# Mutating a minibinder against a RidA family protein

The target is a RidA family protein from Pseudomonadota.

Target sequence: MPIHHIAAPPHIKTPPLSFGTRVGDLLFISGIPGFDAHGNLPDDFEAQFANVVTNFTRVLTEGGASLRDLVKVNVLLTRANDVAVMNRLYAAAFGPAPYPARTTCVVVALPDPKMLIEIEGVAAIATT

Starting binder sequence: MEFRSEVFKFKRKNKNGKEVELILIIIHLPDGIFAFVTSDDSDNPVRMKPDQTIEDIIEEALNQ

Predicted starting complex, target first:
């Protein structure tokens, strides 16, 4: 099966990765950090969360999917105290129920020390 | 249009007269907006429907 790649926007510096890959009906989305449209990382957790959802939605849309197509989500946090607010915002953004399968991790660090959250996932595109 | 977001944090009194903290997030998409609000006193977020305004979802969240 051919693999289709969704590239980063041309003005955004990225590590060696595709923002997403599609094989058949599955879209795999890289860990998406909370940079704004100018490549800046706000200090505020809620602002980073909003940016992650925005950027995640862009990759979904380019892959022919939406948030409603998600089957698995991994949420990576760097601060345990953010779990509660993350869950409230997550319910708003990724809801209503039923939700995709989810893993939540609090990790020691993400690649940039200012990153508070990163989200990755898998979507299944229903074609008819 | 562009993909971007705005975040607002503010306090209001709910239907019971208790002051609560609200988080309003507005995500701008090429074809419209995706907006939602949460409060620190409820597990039930409010998402903006096509026939609602930002003010409508704030009021809905305060009346839960």
């Amino acid at each position: 099966m051919p693999i289709h790649h969704i590239a980063a926007p041309p003005h955004i510096k990225t590590p060696p990765l595709s923002f997403g890959t599609r094989v058949g009906d599955l879209l795999f989305i890289s860990g998406i950090p909370g940079f704004d449209a100018h490549g800046n990382l706000p200090d505020d957790f809620e602002a980073q969360f909003a940016n992650v959802v925005t950027n995640f939605t862009r990759v979904l849309t380019e892959g022919g999917a939406s948030l409603r197509d998600l089957v698995k989500v991994n949420v990576l946090l760097t601060r345990a105290n953010d779990v509660a607010v993350m869950n409230r915002l997550y319910a708003a953004a990724f809801g209503p129920a039923p939700y995709p399968a989810r893993t939540t991790c609090v990790v020691v660090a993400l690649p940039d020390p200012k990153m508070l959250i990163e989200i990755e996932g898998v979507a299944a595109i229903a074609t008819t | 249009m562009e993909f971007r977001s705005e975040v607002f944090k503010f306090k209001r009194k709910n239907k019971n007269g208790k002051e609560v903290e609200l988080i309003l997030i507005i995500i701008h998409l090429p074809d419209g907006i995706f907006a939602f609000v949460t409060s620190d006193d409820s597990d039930n977020p409010v998402r903006m429907k096509p026939d609602q305004t930002i003010e409508d979802i704030i009021e809905e969240a305060l009346n839960q």

All structures and effects on binding described here are computed predictions, not measurements.

## Candidate 1: S5V, L29M, F36Y, T38F

On the binder's strands, Ser5 touched target Ala50 and hydrogen-bonded to Asn51, Leu29 grazed target Thr57, Phe36 covered target Ala92 and Ala93, and Thr38 met target Arg88. There was reason to expect that these mutations made binding much weaker.

No reliable bound arrangement emerged, so the starting design remained the running best. Valine cannot supply serine's side-chain hydrogen bond, but any of the mutations could have been responsible.

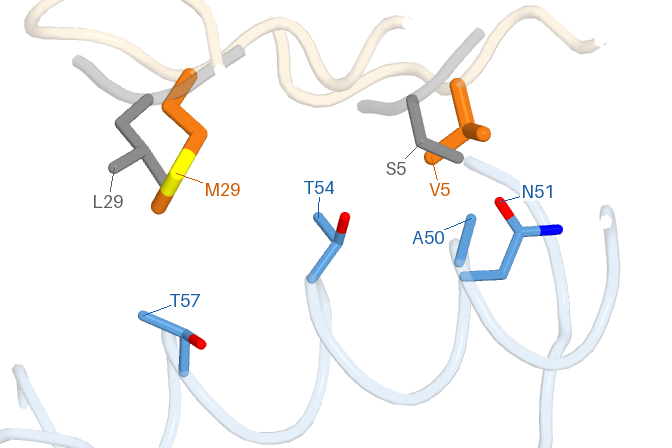
S5V and L29M, with old side chains gray, new ones orange, and target Ala50, Asn51, Thr54 and Thr57 blue. In every panel, a dashed line is a polar contact in that particular model; the text goes by what most predictions agree on, which may be fewer bonds.

## Candidate 2: R47S

Arg47, in a binder loop, hydrogen-bonded to the backbone of target Ala91 and Ala92 and lay against Ala92, Gly95 and Pro96. The predicted outcome of R47S was a less stable complex.

Serine kept only the bond to target Ala92. It was probably too short to span the region where this target helix gives way to a loop. The arginine stayed.

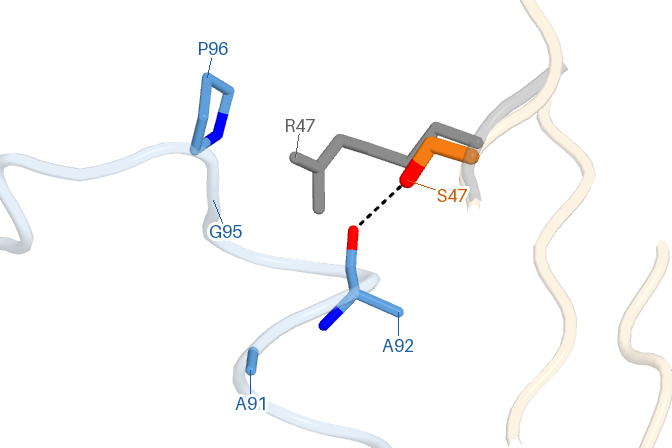
R47S beside target Ala91, Ala92, Gly95 and Pro96.

## Candidate 3: R4Y, T38V

Binder Arg4, on the first strand, grazed target Thr54, while Thr38, on the third, rested on target Arg88. This variant was modelled to bind more tightly than the running best, and both mutations were carried forward.

Tyr4 stayed peripheral. Val38 touched target Leu89 as well as Arg88, although binder Ile23 and Ile25 lost contact with that leucine. Replacing threonine's hydroxyl with a methyl plausibly suited a nonpolar neighbor, but neither mutation was tested alone.

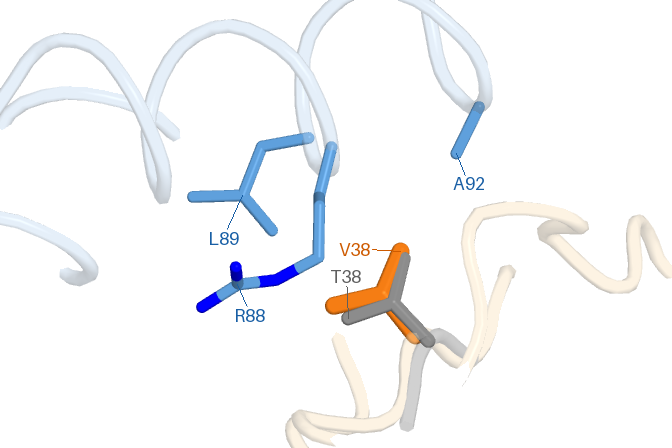
T38V beside target Arg88, Leu89 and Ala92.

## Candidate 4: R47K

Binder Arg47 still bonded to the backbone of target Ala91 and Ala92. What R47K did to this binder was sharply lower its predicted affinity.

Lysine bonded to the backbone of target Ala92 and Gly95 but lost arginine's packing, and was not kept. Positive charge alone therefore seemed insufficient. Arginine's flat guanidinium group can donate hydrogen bonds while lying against a surface, which lysine's small amino group does less well.

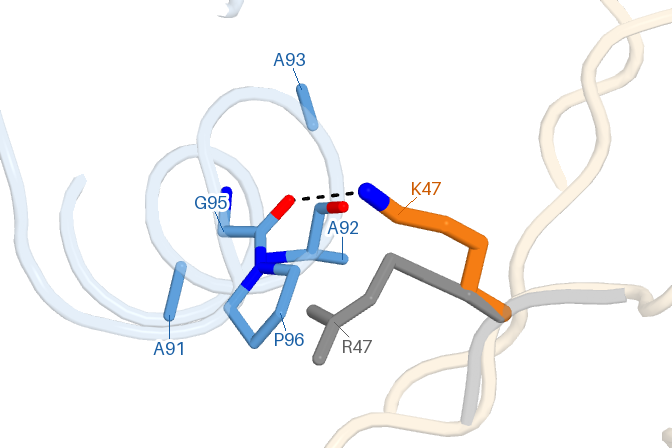
R47K beside target Ala91, Ala92, Gly95 and Pro96.

## Candidate 5: V7W, F34I, S39D, S42Q

On the binder's strands, Val7 touched target Glu46 and Ala47, and Phe34 touched target Ala93. Binder Ser39 and loop residue Ser42 skimmed target Arg88. With these mutations, computed affinity fell far below that of the running best, and none was kept.

Trp7 traded target Glu46 for Asp44, and Ile34 lost target Ala93. Asp39 remained marginal, while the Gln42 backbone bonded to target Arg88. Binder Arg47 also lost its bond to target Ala91, so several disturbances may have added up.

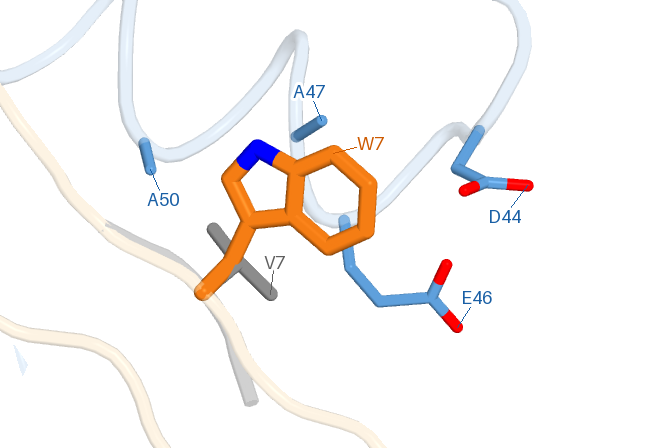
V7W beside target Asp44, Glu46, Ala47 and Ala50.

## Candidate 6: F3V, F36L

Binder Phe3, in the opening loop, leaned on target Arg58, and Phe36 covered target Ala92 and Ala93. There was reason to expect much weaker binding from this pair.

The binder could not be placed with confidence, and both phenylalanines stayed. Smaller aliphatic side chains may have covered too little surface, though the two effects could not be separated.

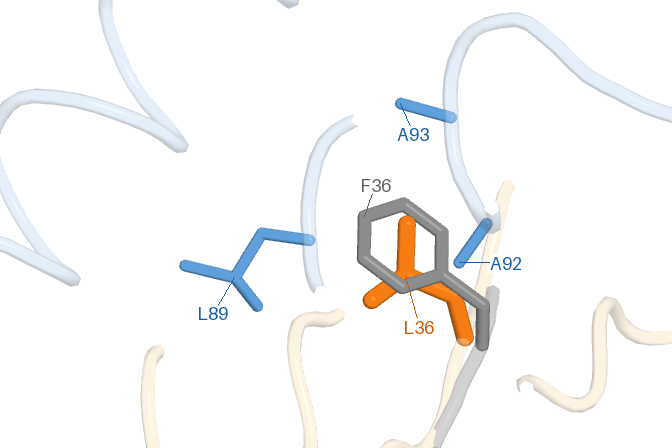
F36L beside target Leu89, Ala92 and Ala93.

## Candidate 7: F3H, V38A, D40I, S42E

Binder Phe3 touched target Arg58, and Val38 touched target Arg88 and Leu89. In a binder loop, Asp40 had no lasting contact and Ser42 skimmed target Arg88. The modelled outcome was a destabilized complex, so the set was dropped.

His3 and Ala38 kept the same partners, and the backbones of Ile40 and Glu42 bonded to target Arg88. However, binder Arg47 exchanged its bonds to target Ala91 and Ala92 for bonding to Gly95, which may have outweighed those gains.

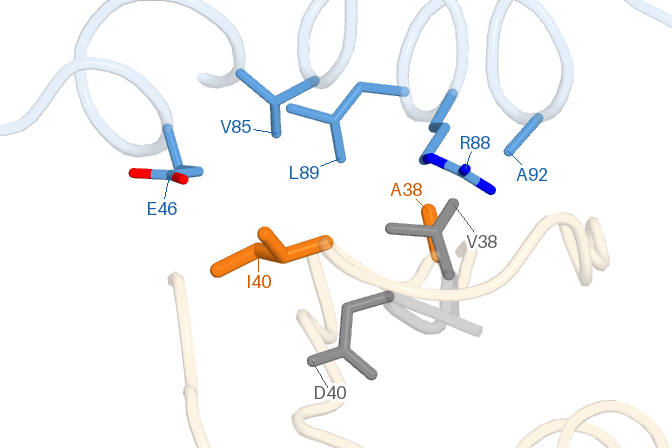
V38A and D40I beside target Val85, Arg88, Leu89 and Ala92.

## Candidate 8: P45N

Pro45, in a binder loop, sat against target Ala91 and Ala92. The P45N variant was predicted to bind about as tightly as the running best, which stayed in place.

Asparagine touched only target Ala92, suggesting that neither proline's rigid ring nor its contact with target Ala91 was essential.

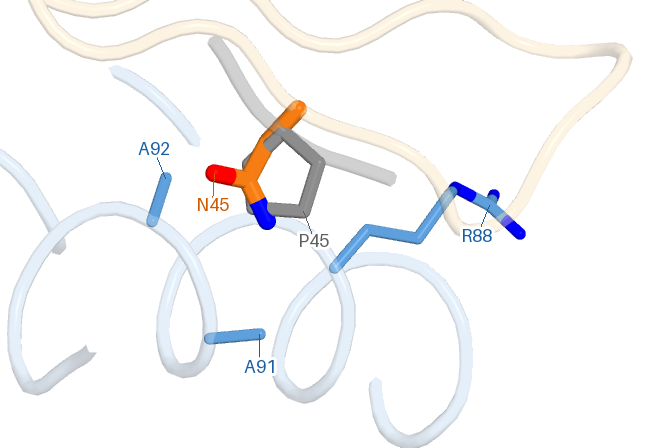
P45N beside target Arg88, Ala91 and Ala92.

## Candidate 9: K9R, D40A, P45T, R47Y

Lys9, on the binder's first strand, formed salt bridges with target Asp44 and Glu46. Binder Asp40 had no regular partner, while Pro45 and Arg47 both engaged target Ala91 and Ala92. Together, these mutations greatly lowered predicted affinity and were discarded.

Arg9 bridged only to target Glu46, Thr45 and Tyr47 engaged only target Ala92, and the Ala40 backbone bonded to target Arg88. Losing Arg47 was a likely contributor, given its single substitutions.

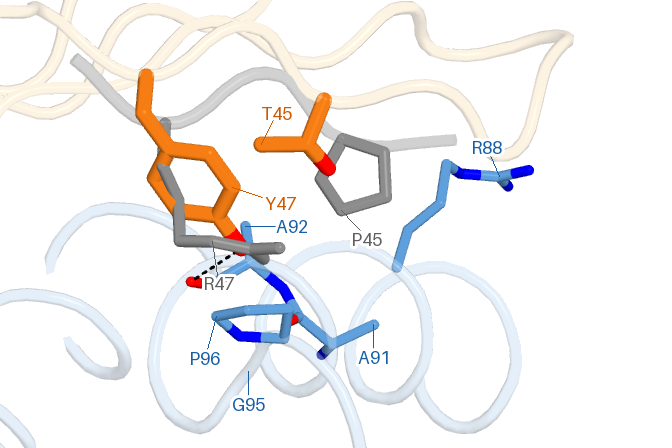
R47Y and P45T beside target Ala91, Ala92, Gly95 and Pro96.

## Candidate 10: M1G, F3W, L29E, P45N

Binder Met1 made no lasting contact, Phe3 touched target Arg58, Leu29 grazed target Thr57, and Pro45 met target Ala91 and Ala92. For this variant, computed affinity increased relative to the running best, and all four mutations were carried forward.

Trp3 spread along a target helix, over Thr54, Thr57, Arg58 and Thr61. Gly1 and Glu29 gained no contacts, Asn45 kept only target Ala92, and binder Val38 lost target Arg88. Tryptophan's broad ring offered the likeliest explanation, since it can cover threonine methyl groups and arginine's aliphatic stem, but it was not tested alone.

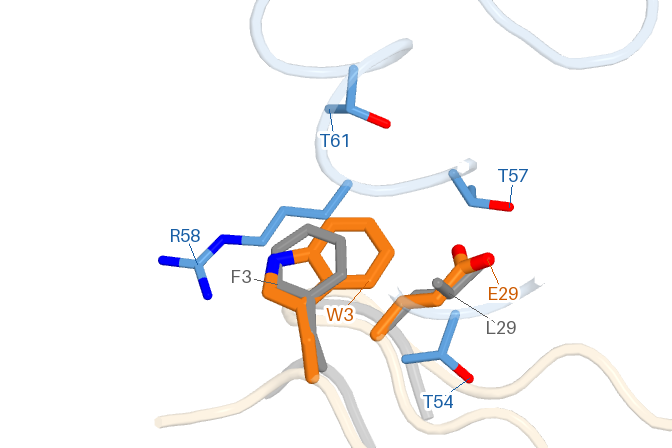
F3W and L29E beside target Thr54, Thr57, Arg58 and Thr61.

## Candidate 11: W3F, Q64R

Binder Trp3 covered that helical patch, while the terminal Gln64 had no regular target partner. There was reason to expect that these mutations weakened binding, and neither was kept.

Phe3 retained target Thr57 and Arg58 but missed Thr54 and Thr61. This supported the case for the larger ring, although an effect of Q64R could not be excluded.

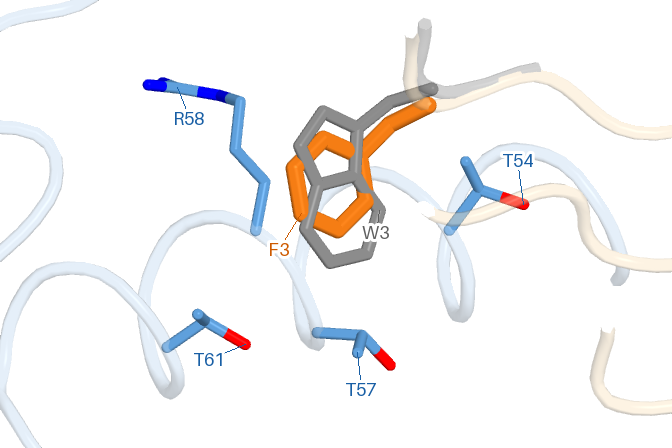
W3F beside target Thr54, Thr57, Arg58 and Thr61.

## Candidate 12: F36H

Phe36, on the binder's third strand, lay over target Ala92 and Ala93. The predicted outcome of F36H was a strongly destabilized complex, so phenylalanine stayed.

Histidine touched the same residues, so contacts alone did not explain the loss. Its polar ring probably paid a price for leaving water, because alanine methyl groups offer no hydrogen bonds in return.

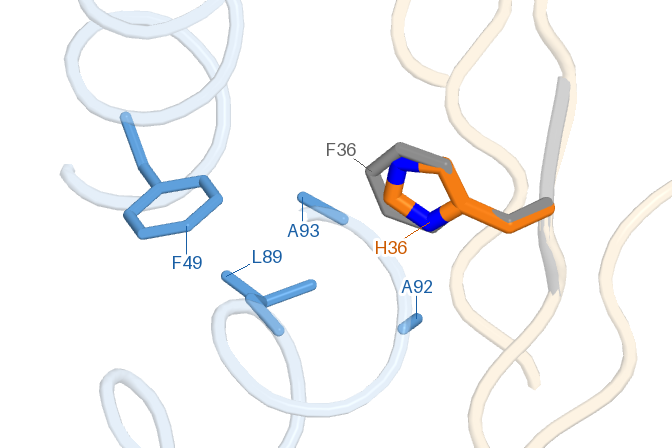
F36H beside target Phe49, Leu89, Ala92 and Ala93.

## Candidate 13: A61I

Ala61, in the binder's helix, made no persistent contact with the target. The A61I variant was predicted to bind more tightly than the running best, and replaced it.

Isoleucine made no persistent contact either, leaving the gain unexplained by the interface. Better packing within the binder was one possibility.

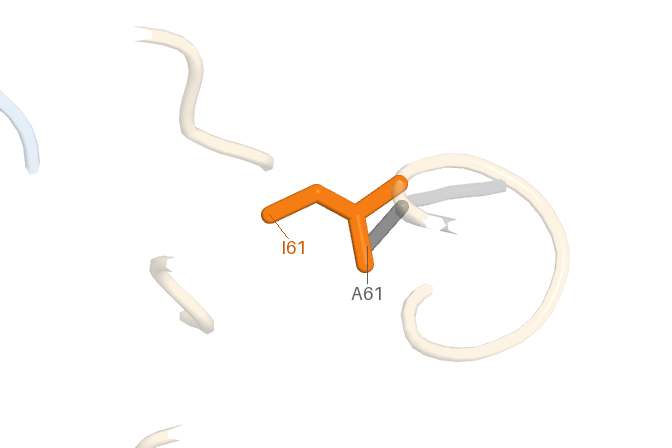
A61I on the binder, with no target residue close enough to draw.

## Candidate 14: I23R, R47Y

Ile23, on the binder's second strand, touched target Glu46, and Arg47 reached from target Ala91 to Pro96. This pair lowered the binder's expected affinity substantially and was dropped.

No dependable bound structure emerged. Removing Arg47 probably hurt again, and the effect of I23R itself remained unknown.

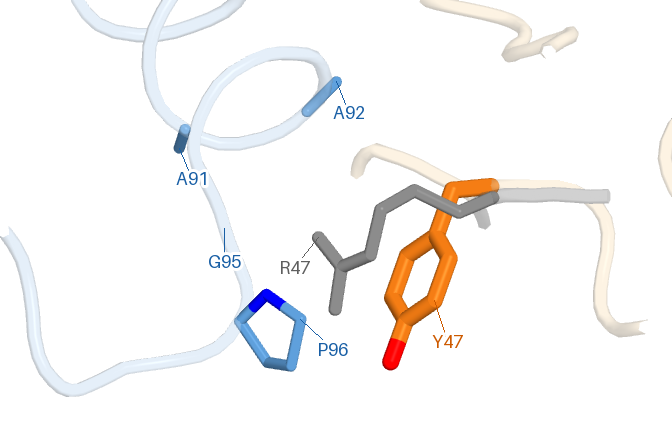
R47Y beside target Ala91, Ala92, Gly95 and Pro96.

## Candidate 15: V38I

Binder Val38 now rested only on target Leu89. With V38I, computed affinity roughly matched the running best, and valine stayed.

Isoleucine also reached target Arg88, without evident benefit. Either branched nonpolar side chain seemed adequate here.

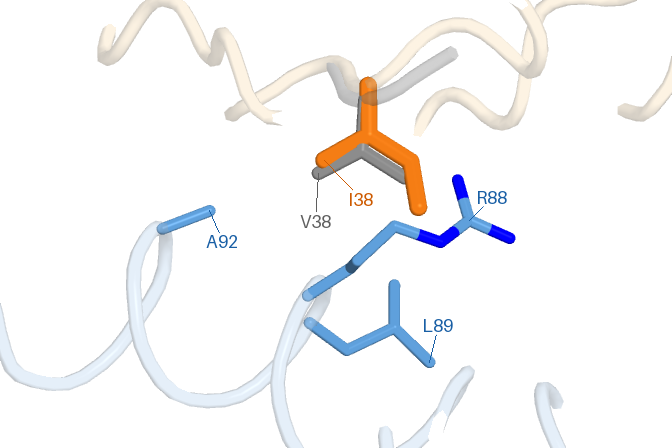
V38I beside target Arg88, Leu89 and Ala92.

## Candidate 16: S42N, R47W

Binder Ser42 skimmed target Arg88, and Arg47 bonded to target Ala91 and Ala92. There was reason to expect that these loop mutations made binding much weaker, and neither was kept.

Asn42 remained marginal, while Trp47 touched only target Pro96. Aromatic bulk apparently could not replace arginine's hydrogen bonds to the target backbone.

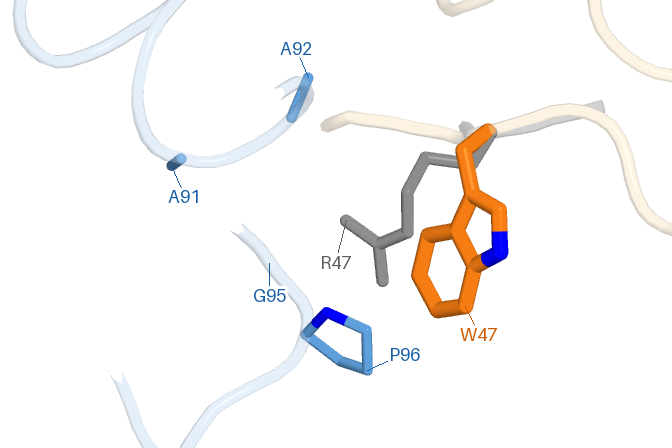
R47W beside target Ala91, Ala92, Gly95 and Pro96.

## Candidate 17: Y4F, I25H, F36N, N45A

Binder Tyr4 grazed target Ala37 and Thr54, and second-strand Ile25 touched target Ala50. Binder Phe36 covered target Ala92 and Ala93, and Asn45 met target Ala92. The modelled outcome was a far less stable complex, and the set was discarded.

The binder shifted. His25 moved onto target Val53, Ala92 and Ala93, Asn36 bonded to the nearby target backbone, and Ala45 reached target Gly95 and Pro96. Phe4 stayed peripheral. Meanwhile, binder Trp3, Ser5 and Val7 each lost a contact. The new hydrogen bonds apparently did not compensate for making nonpolar strand positions polar.

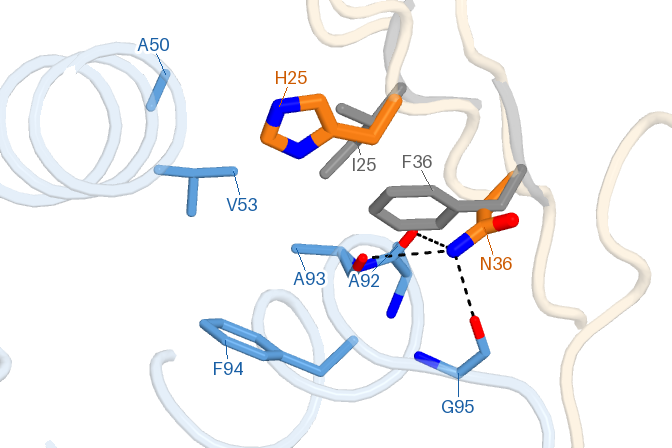
F36N and I25H beside target Ala50, Val53, Ala92 and Ala93, with the old binder laid onto the new pose.

## Candidate 18: Y4H, F34I

Binder Tyr4 skimmed target Ala37 and Thr54, while third-strand Phe34 touched target Leu67 and Ala93. This variant was predicted to bind less tightly than the running best and was not kept.

His4 stayed peripheral, but Ile34 lost both partners. Binder Arg47 gained a bond to target Ala93 while losing its bond to Ala91 and some packing. Isoleucine's shorter reach was a plausible cause, though F34I was never tested alone.

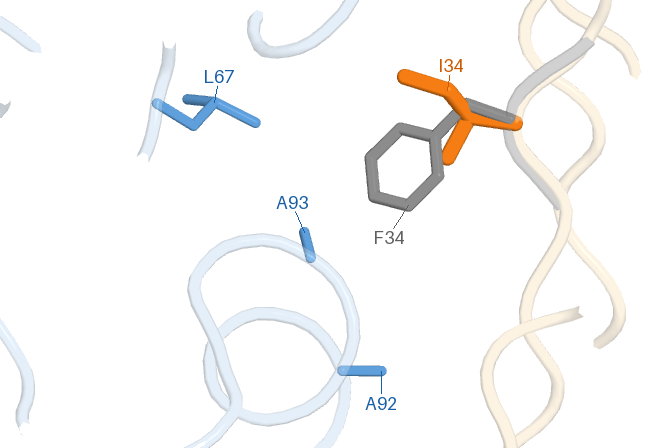
F34I beside target Leu67, Ala92 and Ala93.

## The final design and what the target wants

Candidate 13 was the overall best, carrying M1G, F3W, R4Y, L29E, T38V, P45N and A61I. Its interface was modelled with confidence, and its predicted binding was far stronger than the starting design's.

Final binder sequence: GEWYSEVFKFKRKNKNGKEVELILIIIHEPDGIFAFVVSDDSDNNVRMKPDQTIEDIIEEILNQ

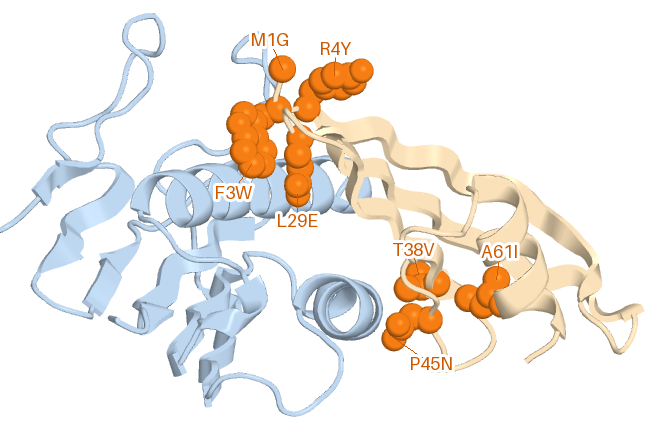
The final complex, with the target pale blue, the binder pale orange, and side chains that differ from the start as orange spheres.

The predictions favor a largely nonpolar sheet laid across the target's helices. On the binder, that means phenylalanine at 34 and 36 over target Leu67, Ala92 and Ala93, valine or isoleucine at 38 against target Leu89, and probably tryptophan at 3 along target Thr54 to Thr61. Binder Val7, Ile23, Ile25 and Ile27 complete the face. Isoleucine is also favored at 61, away from the interface, while position 45 accepts proline or asparagine.

Among polar contacts, the clearest predicted preference is for binder Arg47 against the backbone of target Ala91 and Ala92. The favored design also keeps binder Ser5 bonded to target Asn51 and Lys9 paired with target Asp44 and Glu46, though neither was mutated alone.

The predictions argue against replacing binder Arg47, even with lysine, against a polar side chain at 36 and, less directly, against shrinking the aromatic residues at 3, 34 and 36.